Engineer: The target is a TIGR02584 family CRISPR-associated protein from Piscirickettsiaceae, possibly a single domain of it: MAHVTNKPIKKILFSILGTSPQILTETVYALTQNDPKFIPDEIFVLTTGFGAEQCIRGLFQANGGWFNKLCQIYNLNSIAFSPKHVISIRNDQNEIIQDIRTPEDNRAVANQISRMIRDFTSDPHVDLHVSIAGGRKTMGFYAGYALSMFGRDQDQLSHVLV

The starting binder is a nanobody, numbered sequentially along its chain: QVQLVESVGGLVQPGDSLRLSCAASGPYFQIWTLAWFRQVPGKEREFVSHIGFTGYARYADSVEGRFTISRDSAKRTVYLQMNTLAPEDTAAYYCAAETKFYGDRDRPESYDSWGQGTLVTVSS

Backbone model:
Amino acid sequence: MAHVTNKPIKKILFSILGTSPQILTETVYALTQNDPKFIPDEIFVLTTGFGAEQCIRGLFQANGGWFNKLCQIYNLNSIAFSPKHVISIRNDQNEIIQDIRTPEDNRAVANQISRMIRDFTSDPHVDLHVSIAGGRKTMGFYAGYALSMFGRDQDQLSHVLV
Amino acid sequence: QVQLVESVGGLVQPGDSLRLSCAASGPYFQIWTLAWFRQVPGKEREFVSHIGFTGYARYADSVEGRFTISRDSAKRTVYLQMNTLAPEDTAAYYCAAETKFYGDRDRPESYDSWGQGTLVTVSS
Repeated sequence: MAHVTNKPIKKILFSILGTSPQILTETVYALTQNDPKFIPDEIFVLTTGFGAEQCIRGLFQANGGWFNKLCQIYNLNSIAFSPKHVISIRNDQNEIIQDIRTPEDNRAVANQISRMIRDFTSDPHVDLHVSIAGGRKTMGFYAGYALSMFGRDQDQLSHVLV
Repeated sequence: QVQLVESVGGLVQPGDSLRLSCAASGPYFQIWTLAWFRQVPGKEREFVSHIGFTGYARYADSVEGRFTISRDSAKRTVYLQMNTLAPEDTAAYYCAAETKFYGDRDRPESYDSWGQGTLVTVSS
């Protein structure tokens, strides 16, 4: 008989991005300034293959990386976010989608967004914030739809930098 | 491509423990949902357990408290620790992954990748 534990609540930012990685850092800053504050414990990014390349180049370089600079300036030293958290959208053949072009591509995108949101919202030890500020409008629609299906009272959606 | 390979099962006595493992290959293992199902001849595949990428696990009522699912991202492996085994646990055990579909994780239809299965026999 398992005890329901005092496992701490993990605050997750799930960010759906296009090609501008600086939007992620702006989103994180805005969330830390909110009332109530949302300081992520861990960040996941979903984007296209090209978007993922831009994120890795722009966010994580030791000197000049936008995310590293943000964390240094605002003393945000405990956020788990690294290149492994940047997830490229994949089609039904598990191939990375560089550009969303077909109805089949759109279905794969919708499924992947929905699956990730469902998994986050299924865990009672997760508080989820979904950001669609930098993504394509269709991806924002799919994220909103997934939250209408799977979202809980504690789950949030922001459209801060559209 | 995604591949899943279960460890060798075994023949055990009632009350024994057995640990199954399933080695996975393919992209983005760290965000998959992983599961175990089992099947007795003449019956449909039965849900045993699943674990999401956040580490949150769910169990079928028939195994809760006796079985534990876990995952190891570094080893790219999902495990099923089976304690207090009974003859009713005799089945072919399958690991499964939800890598591109989504659905009811208690149902086989949610899973797009499957191992070949491994036989666990508990003597009566």

Where does it sit?

Analyst: Mainly on the target's helical stretch from Asn111 to Ser122, with neighbouring strands and loops. The binder's CDR1 lies by target Ile87 and Arg90, CDR2 by Phe44, Phe120 and Asp123, and CDR3 along Arg115 and Arg118. All structures and binding outcomes here are computed, not measured.

Engineer: The first round is F53V+E98I. Binder Phe53 rests against target Phe44, Met116, Asp119 and Phe120, while Glu98 lies on Arg115 and forms a salt bridge with Arg118. Tighter or looser?

Analyst: Looser, by prediction. Val53 no longer reaches Met116, Ile98 only grazes Arg115, and binder Tyr102 loses much of its packing. The missing salt bridge may matter, but neither mutation is isolated.

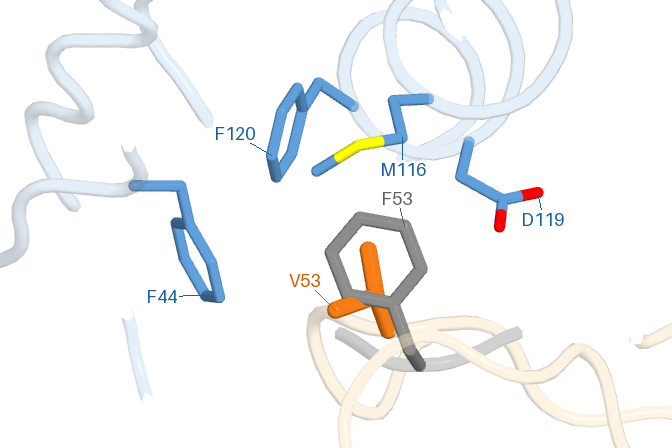
F53V beside target Phe44, Met116, Asp119 and Phe120, with the old side chain gray, the new one orange and target residues blue. The close-ups each come from a single predicted structure, whose polar contacts are dashed; some don't hold up in repeat predictions, and the text doesn't count them.

Engineer: Evaluate T54K+Y102N. Binder Thr54 touches target Phe120 and hydrogen-bonds to Asp123; Tyr102 lies against Asn111, Ser114, Arg115 and Phe150.

Analyst: Predicted affinity drops sharply, and the binder has no reliable placement. Either a long, charged lysine at 54 or the loss of the ring at 102 could be responsible.

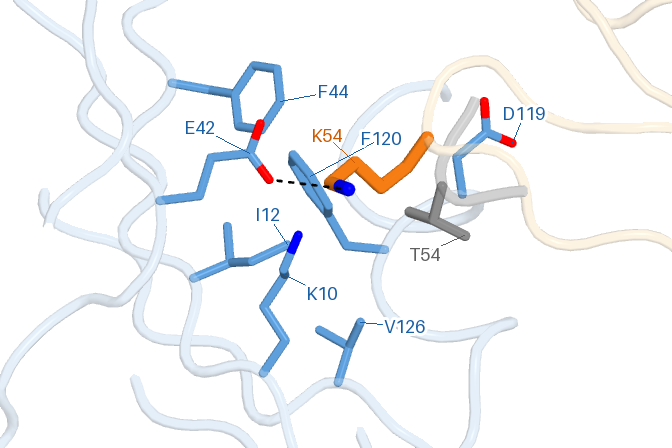
T54K with target Phe44, Asp119, Phe120 and Val126.

Engineer: Briefly, F53V+F101R? Binder Phe53 has its patch around target Phe44 and Met116, and Phe101 only brushes Arg115.

Analyst: It improves predicted binding and becomes the current lead. Val53 again gives up Met116, while Arg101 gains a backbone hydrogen bond to Arg115. Since F53V appears in both a loss and a gain, its partners probably make the difference.

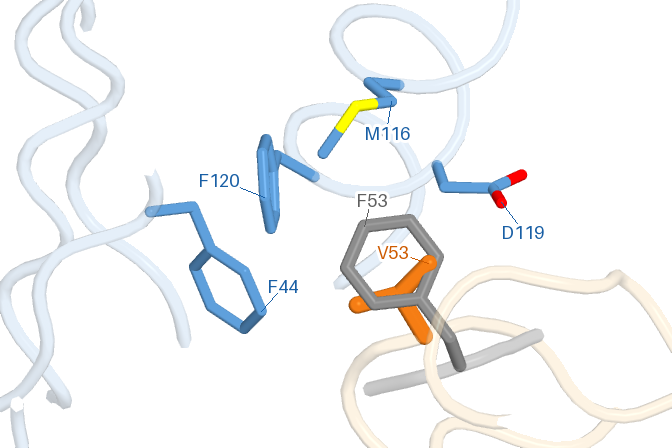
F53V with target Phe44, Met116, Asp119 and Phe120.

Engineer: Relative to the current lead, is K100Q+G103T tighter or looser? Binder Lys100 lies on target Asp92 and hydrogen-bonds to its backbone. The main chains of Lys100 and Gly103 bond to Arg115 and Arg118, respectively.

Analyst: Much looser in the model, and the binder shifts. Thr103 keeps its bond, but Gln100 only skims its surroundings. A positive side chain near Asp92 may help anchor CDR3, though the branched threonine could also strain the loop.

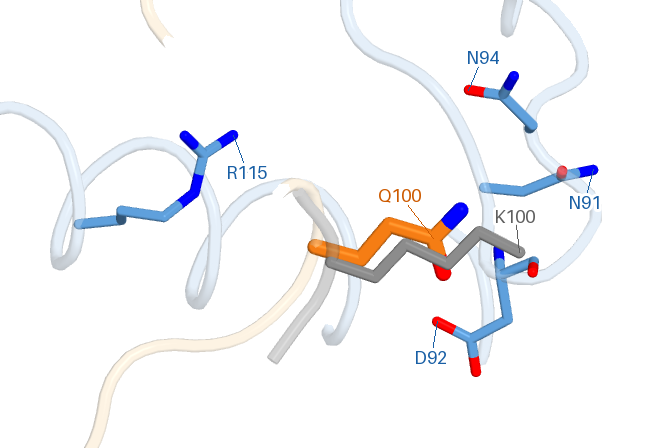
K100Q with target Asn91, Asp92, Asn94 and Arg115.

Engineer: Up, down or flat after P27G+T54L? Binder Pro27 touches target Arg90 and Asn94. Thr54 sits against Phe120 and Val126, bonded to Asp123.

Analyst: Far down in the prediction, with no dependable pose. Leucine lacks the hydroxyl to bond with Asp123, and glycine may make CDR1 too flexible; either could contribute.

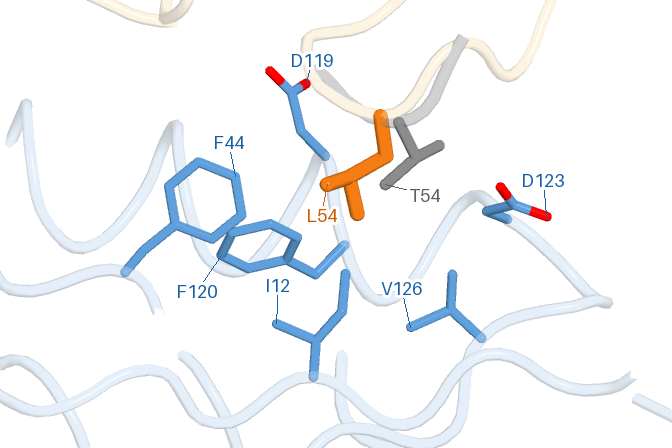
T54L laid onto the earlier design's pose, with target Phe44, Phe120, Asp123 and Val126.

Engineer: Tighter or looser after Y102F+D106E? Binder Tyr102 now meets target Ser114, Arg115, Arg118 and Phe150, and Asp106 has no lasting contact.

Analyst: Predicted tighter, so both mutations join the current lead. Phe102 keeps those neighbours and adds Asn111, while Glu106 still makes no stable contact. The ring may settle better without its hydroxyl, but an indirect effect of Glu106 is possible.

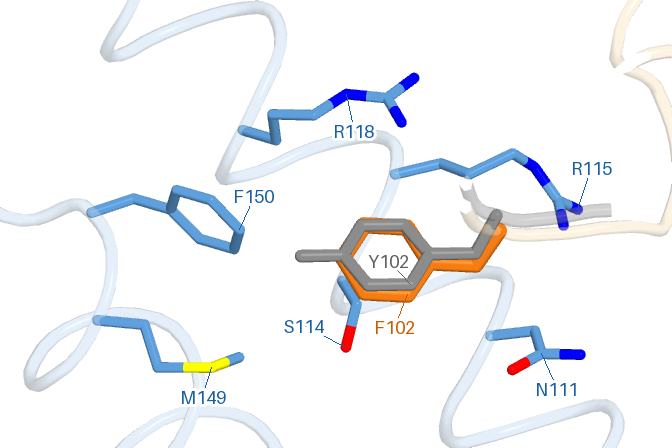
Y102F with target Asn111, Ser114, Arg115, Arg118 and Phe150.

Engineer: What is the effect of Y56F+R101T? Binder Tyr56 covers target Ser122, Asp123 and Pro124, and Arg101 has its backbone bond to Arg115.

Analyst: Computed affinity decreases. Thr101 preserves that bond, but Phe56 loses Ser122. The tyrosine hydroxyl may suit this polar edge, although the change at 101 could share the cost.

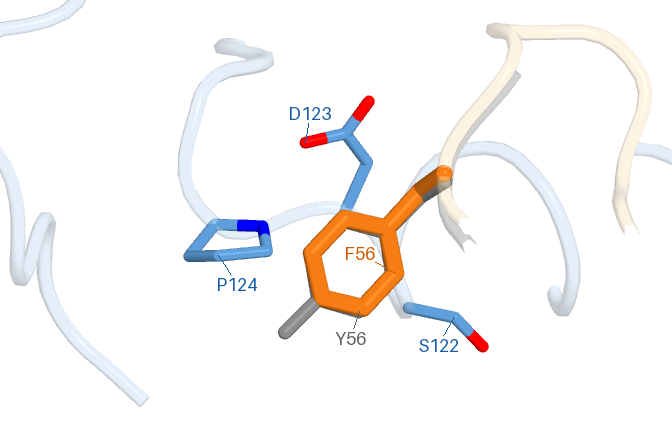
Y56F with target Ser122, Asp123 and Pro124.

Engineer: In brief, Y28D+V53M? Binder Tyr28 leans on target Ile87 and Ser88, bonding to the latter's backbone. Val53 touches Phe44, Asp119 and Phe120.

Analyst: Modelled binding improves, and this is now the current lead. Asp28 trades the tyrosine's contacts for a salt bridge with Arg90. Met53 regains Met116 and adds a backbone bond to Asp119. Charge pairing and better filling of the hydrophobic patch are both plausible reasons.

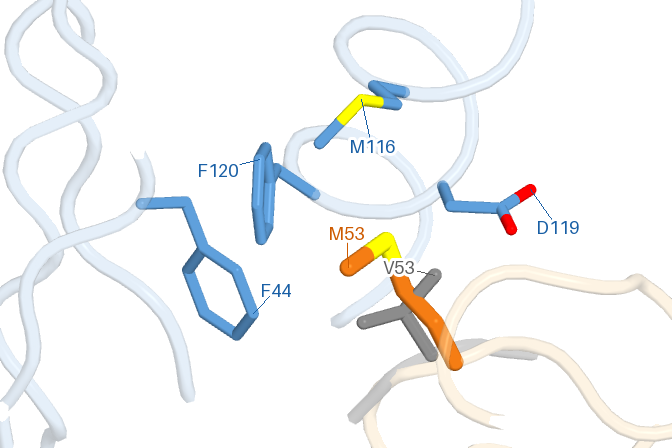
V53M with target Phe44, Met116, Asp119 and Phe120.

Engineer: Against that lead, is T54K+R101D tighter or looser? Binder Thr54 still holds target Phe120, Asp123 and Val126, and Arg101 bonds to Arg115.

Analyst: Predicted far looser, with no trustworthy placement. Every variant replacing Thr54 fares this way, which suggests a need for a small polar residue, though each carries another mutation. Here Asp101 also reverses a charge.

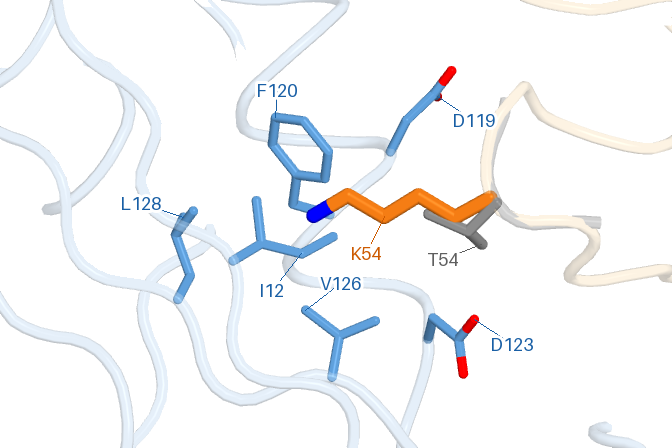
T54K laid onto the earlier design's pose, with target Asp119, Phe120, Asp123 and Val126.

Engineer: Up, down or flat for R101F+R105P? Binder Arg101 has that same backbone bond. Arg105 forms a salt bridge with target Asp119 and hydrogen-bonds to Ser122, but lies against the similarly charged Arg118.

Analyst: About flat, as computed, so the lead stays. Phe101 keeps the bond, which evidently needs no arginine. Pro105 retains only the packing on Arg118. Relief of charge repulsion may offset the lost polar bonds.

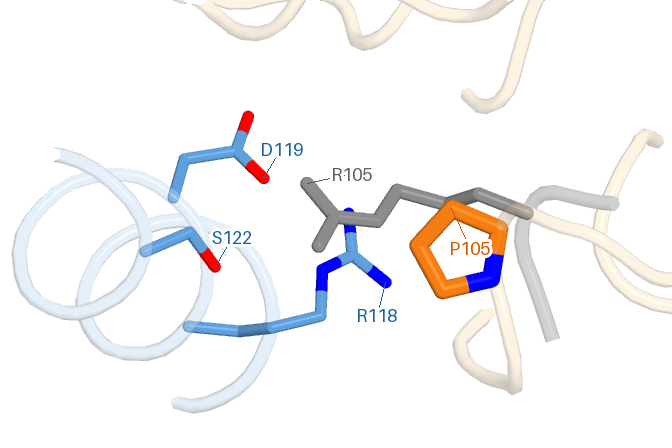
R105P with target Arg118, Asp119 and Ser122.

Engineer: Tighter or looser with D28N+G103H? Binder Asp28 pairs with target Arg90, and Gly103 bonds through its backbone to Arg118.

Analyst: Neither, really, in the prediction, and the lead is unchanged. Asn28 bonds to the Ser88 backbone instead, and His103 preserves the Arg118 bond. The salt bridge seems replaceable, and glycine is apparently not essential at 103.

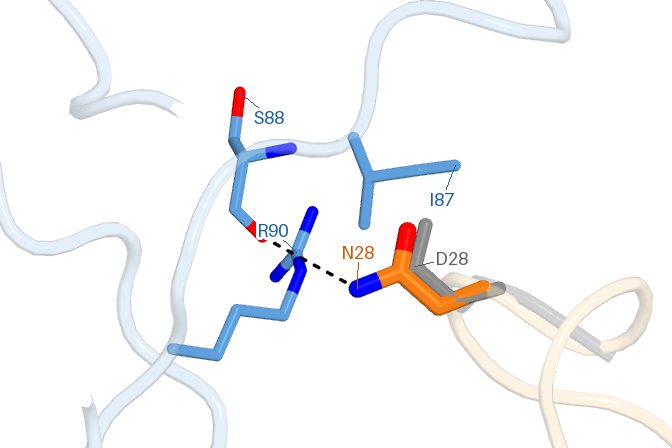
D28N with target Ile87, Ser88 and Arg90.

Engineer: Evaluate M53F+R58K. Binder Met53 fills the patch of target Phe44, Met116 and Phe120 and bonds to Asp119; Arg58 has no persistent contact.

Analyst: No discernible effect on predicted affinity, so neither is kept. Phe53 covers the same residues without the backbone bond, and Lys58 stays out of steady contact. The patch appears to accept either hydrophobic side chain.

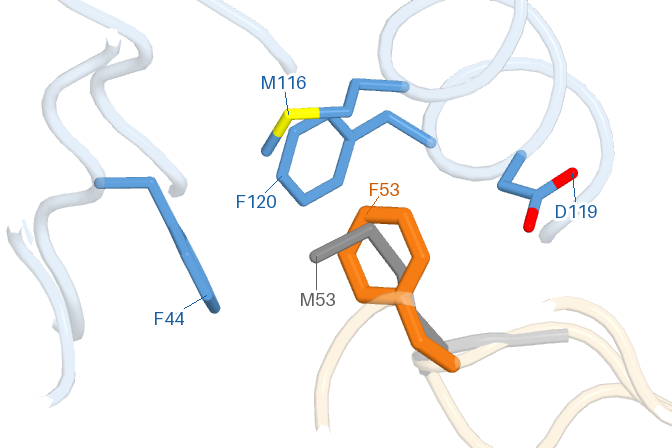
M53F with target Phe44, Met116, Asp119 and Phe120.

Engineer: Briefly, M53W+R105S? Binder Met53 occupies that patch, and Arg105 meets target Arg118, Asp119 and Ser122.

Analyst: It badly impairs predicted binding. Trp53 touches the same residues without the backbone bond, and Ser105 hardly reaches Arg118. CDR1 also loses its hold on target Lys84 and Met116. Tryptophan's bulk may displace that loop, or serine may lack the packing that arginine and proline supply.

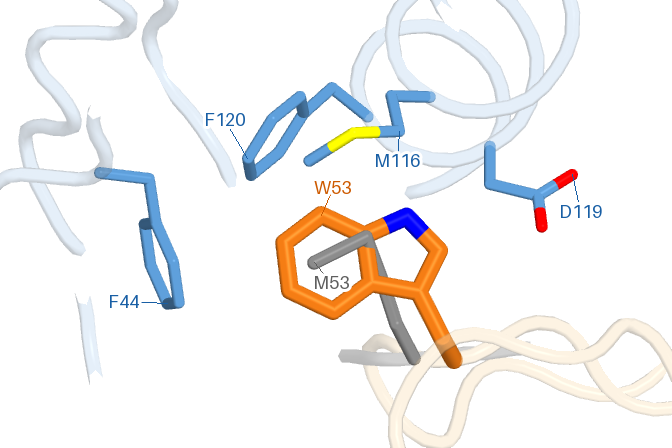
M53W with target Phe44, Met116, Asp119 and Phe120.

Engineer: Compared with the current lead, is D28N+F102Y tighter or looser? Binder Asp28 bridges to target Arg90, and Phe102 contacts Asn111, Ser114, Arg115, Arg118 and Phe150.

Analyst: Neither; modelled affinity roughly matches the lead, which stands. Asn28 again finds Ser88, and Tyr102 loses Asn111 and Arg118. Backbone bonds from binder Met53 and Arg101 disappear, while new CDR1 packing on target Ile87 and Gln112 may compensate. Phenylalanine is therefore not clearly superior at 102.

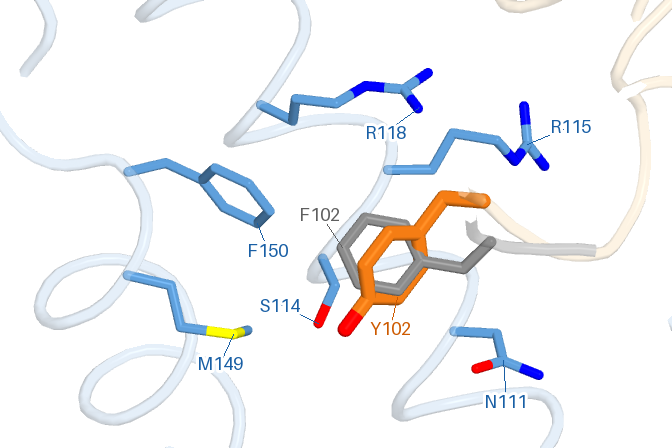
F102Y with target Asn111, Ser114, Arg115, Arg118 and Phe150.

Engineer: Up, down or flat after Y56P+T99I? Binder Tyr56 spans target Ser122 to Pro124, and Thr99 bonds through its backbone to Arg115.

Analyst: Steeply down, by prediction. Ile99 keeps its bond, but Pro56 loses Pro124. Binder Thr33 and Thr54 lose their bonds to Asp119 and Asp123, and Met53 leaves Met116. Proline may distort CDR2, though Ile99 cannot be cleared.

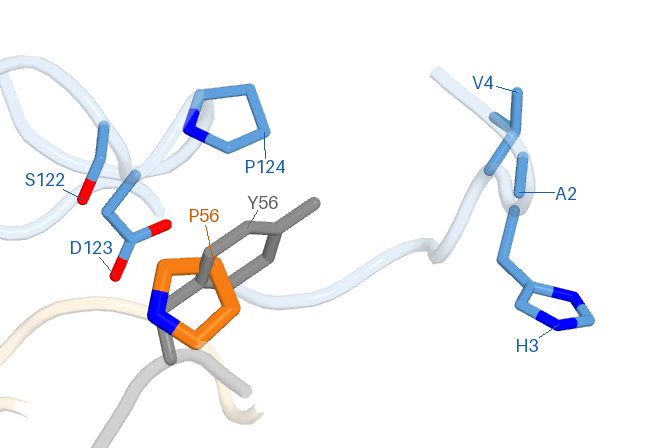
Y56P with target Ser122, Asp123 and Pro124.

Engineer: Which design comes out best overall?

Analyst: The one carrying Y28D+F53M+F101R+Y102F+D106E. It has a confidently modelled interface and is predicted to bind far better than the start.

Its sequence is: QVQLVESVGGLVQPGDSLRLSCAASGPDFQIWTLAWFRQVPGKEREFVSHIGMTGYARYADSVEGRFTISRDSAKRTVYLQMNTLAPEDTAAYYCAAETKRFGDRERPESYDSWGQGTLVTVSS

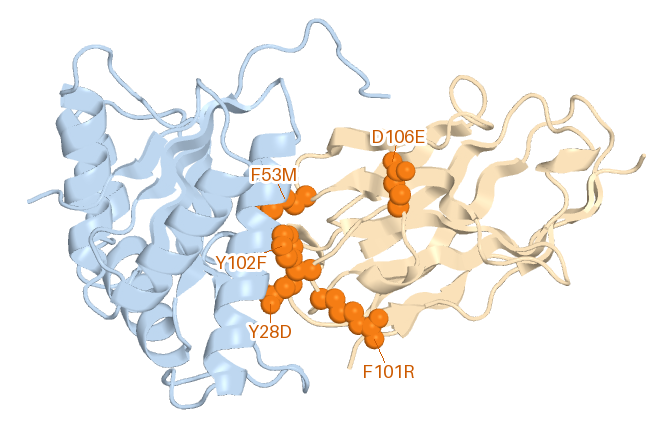
The whole final complex, with the target pale blue, the binder pale orange and side chains that differ from the start as orange spheres.

Engineer: What does this target want from a binder?

Analyst: With the caution that mutations come in pairs, the predictions favor methionine or phenylalanine at binder position 53, against target Phe44, Met116 and Phe120. Beside it they favor Thr54 bonded to Asp123, and Tyr56 along Ser122 to Pro124.

In CDR3, they favor Glu98 paired with target Arg118, Lys100 by Asp92, and an aromatic ring at 102 near Phe150, with backbone bonds to Arg115 and Arg118. Binder position 28 accepts aspartate or asparagine, and 105 arginine or proline.

They argue against lysine or leucine at 54, proline at 56, losing the charge at 98 or 100, removing the ring at 102, and combining tryptophan at 53 with serine at 105.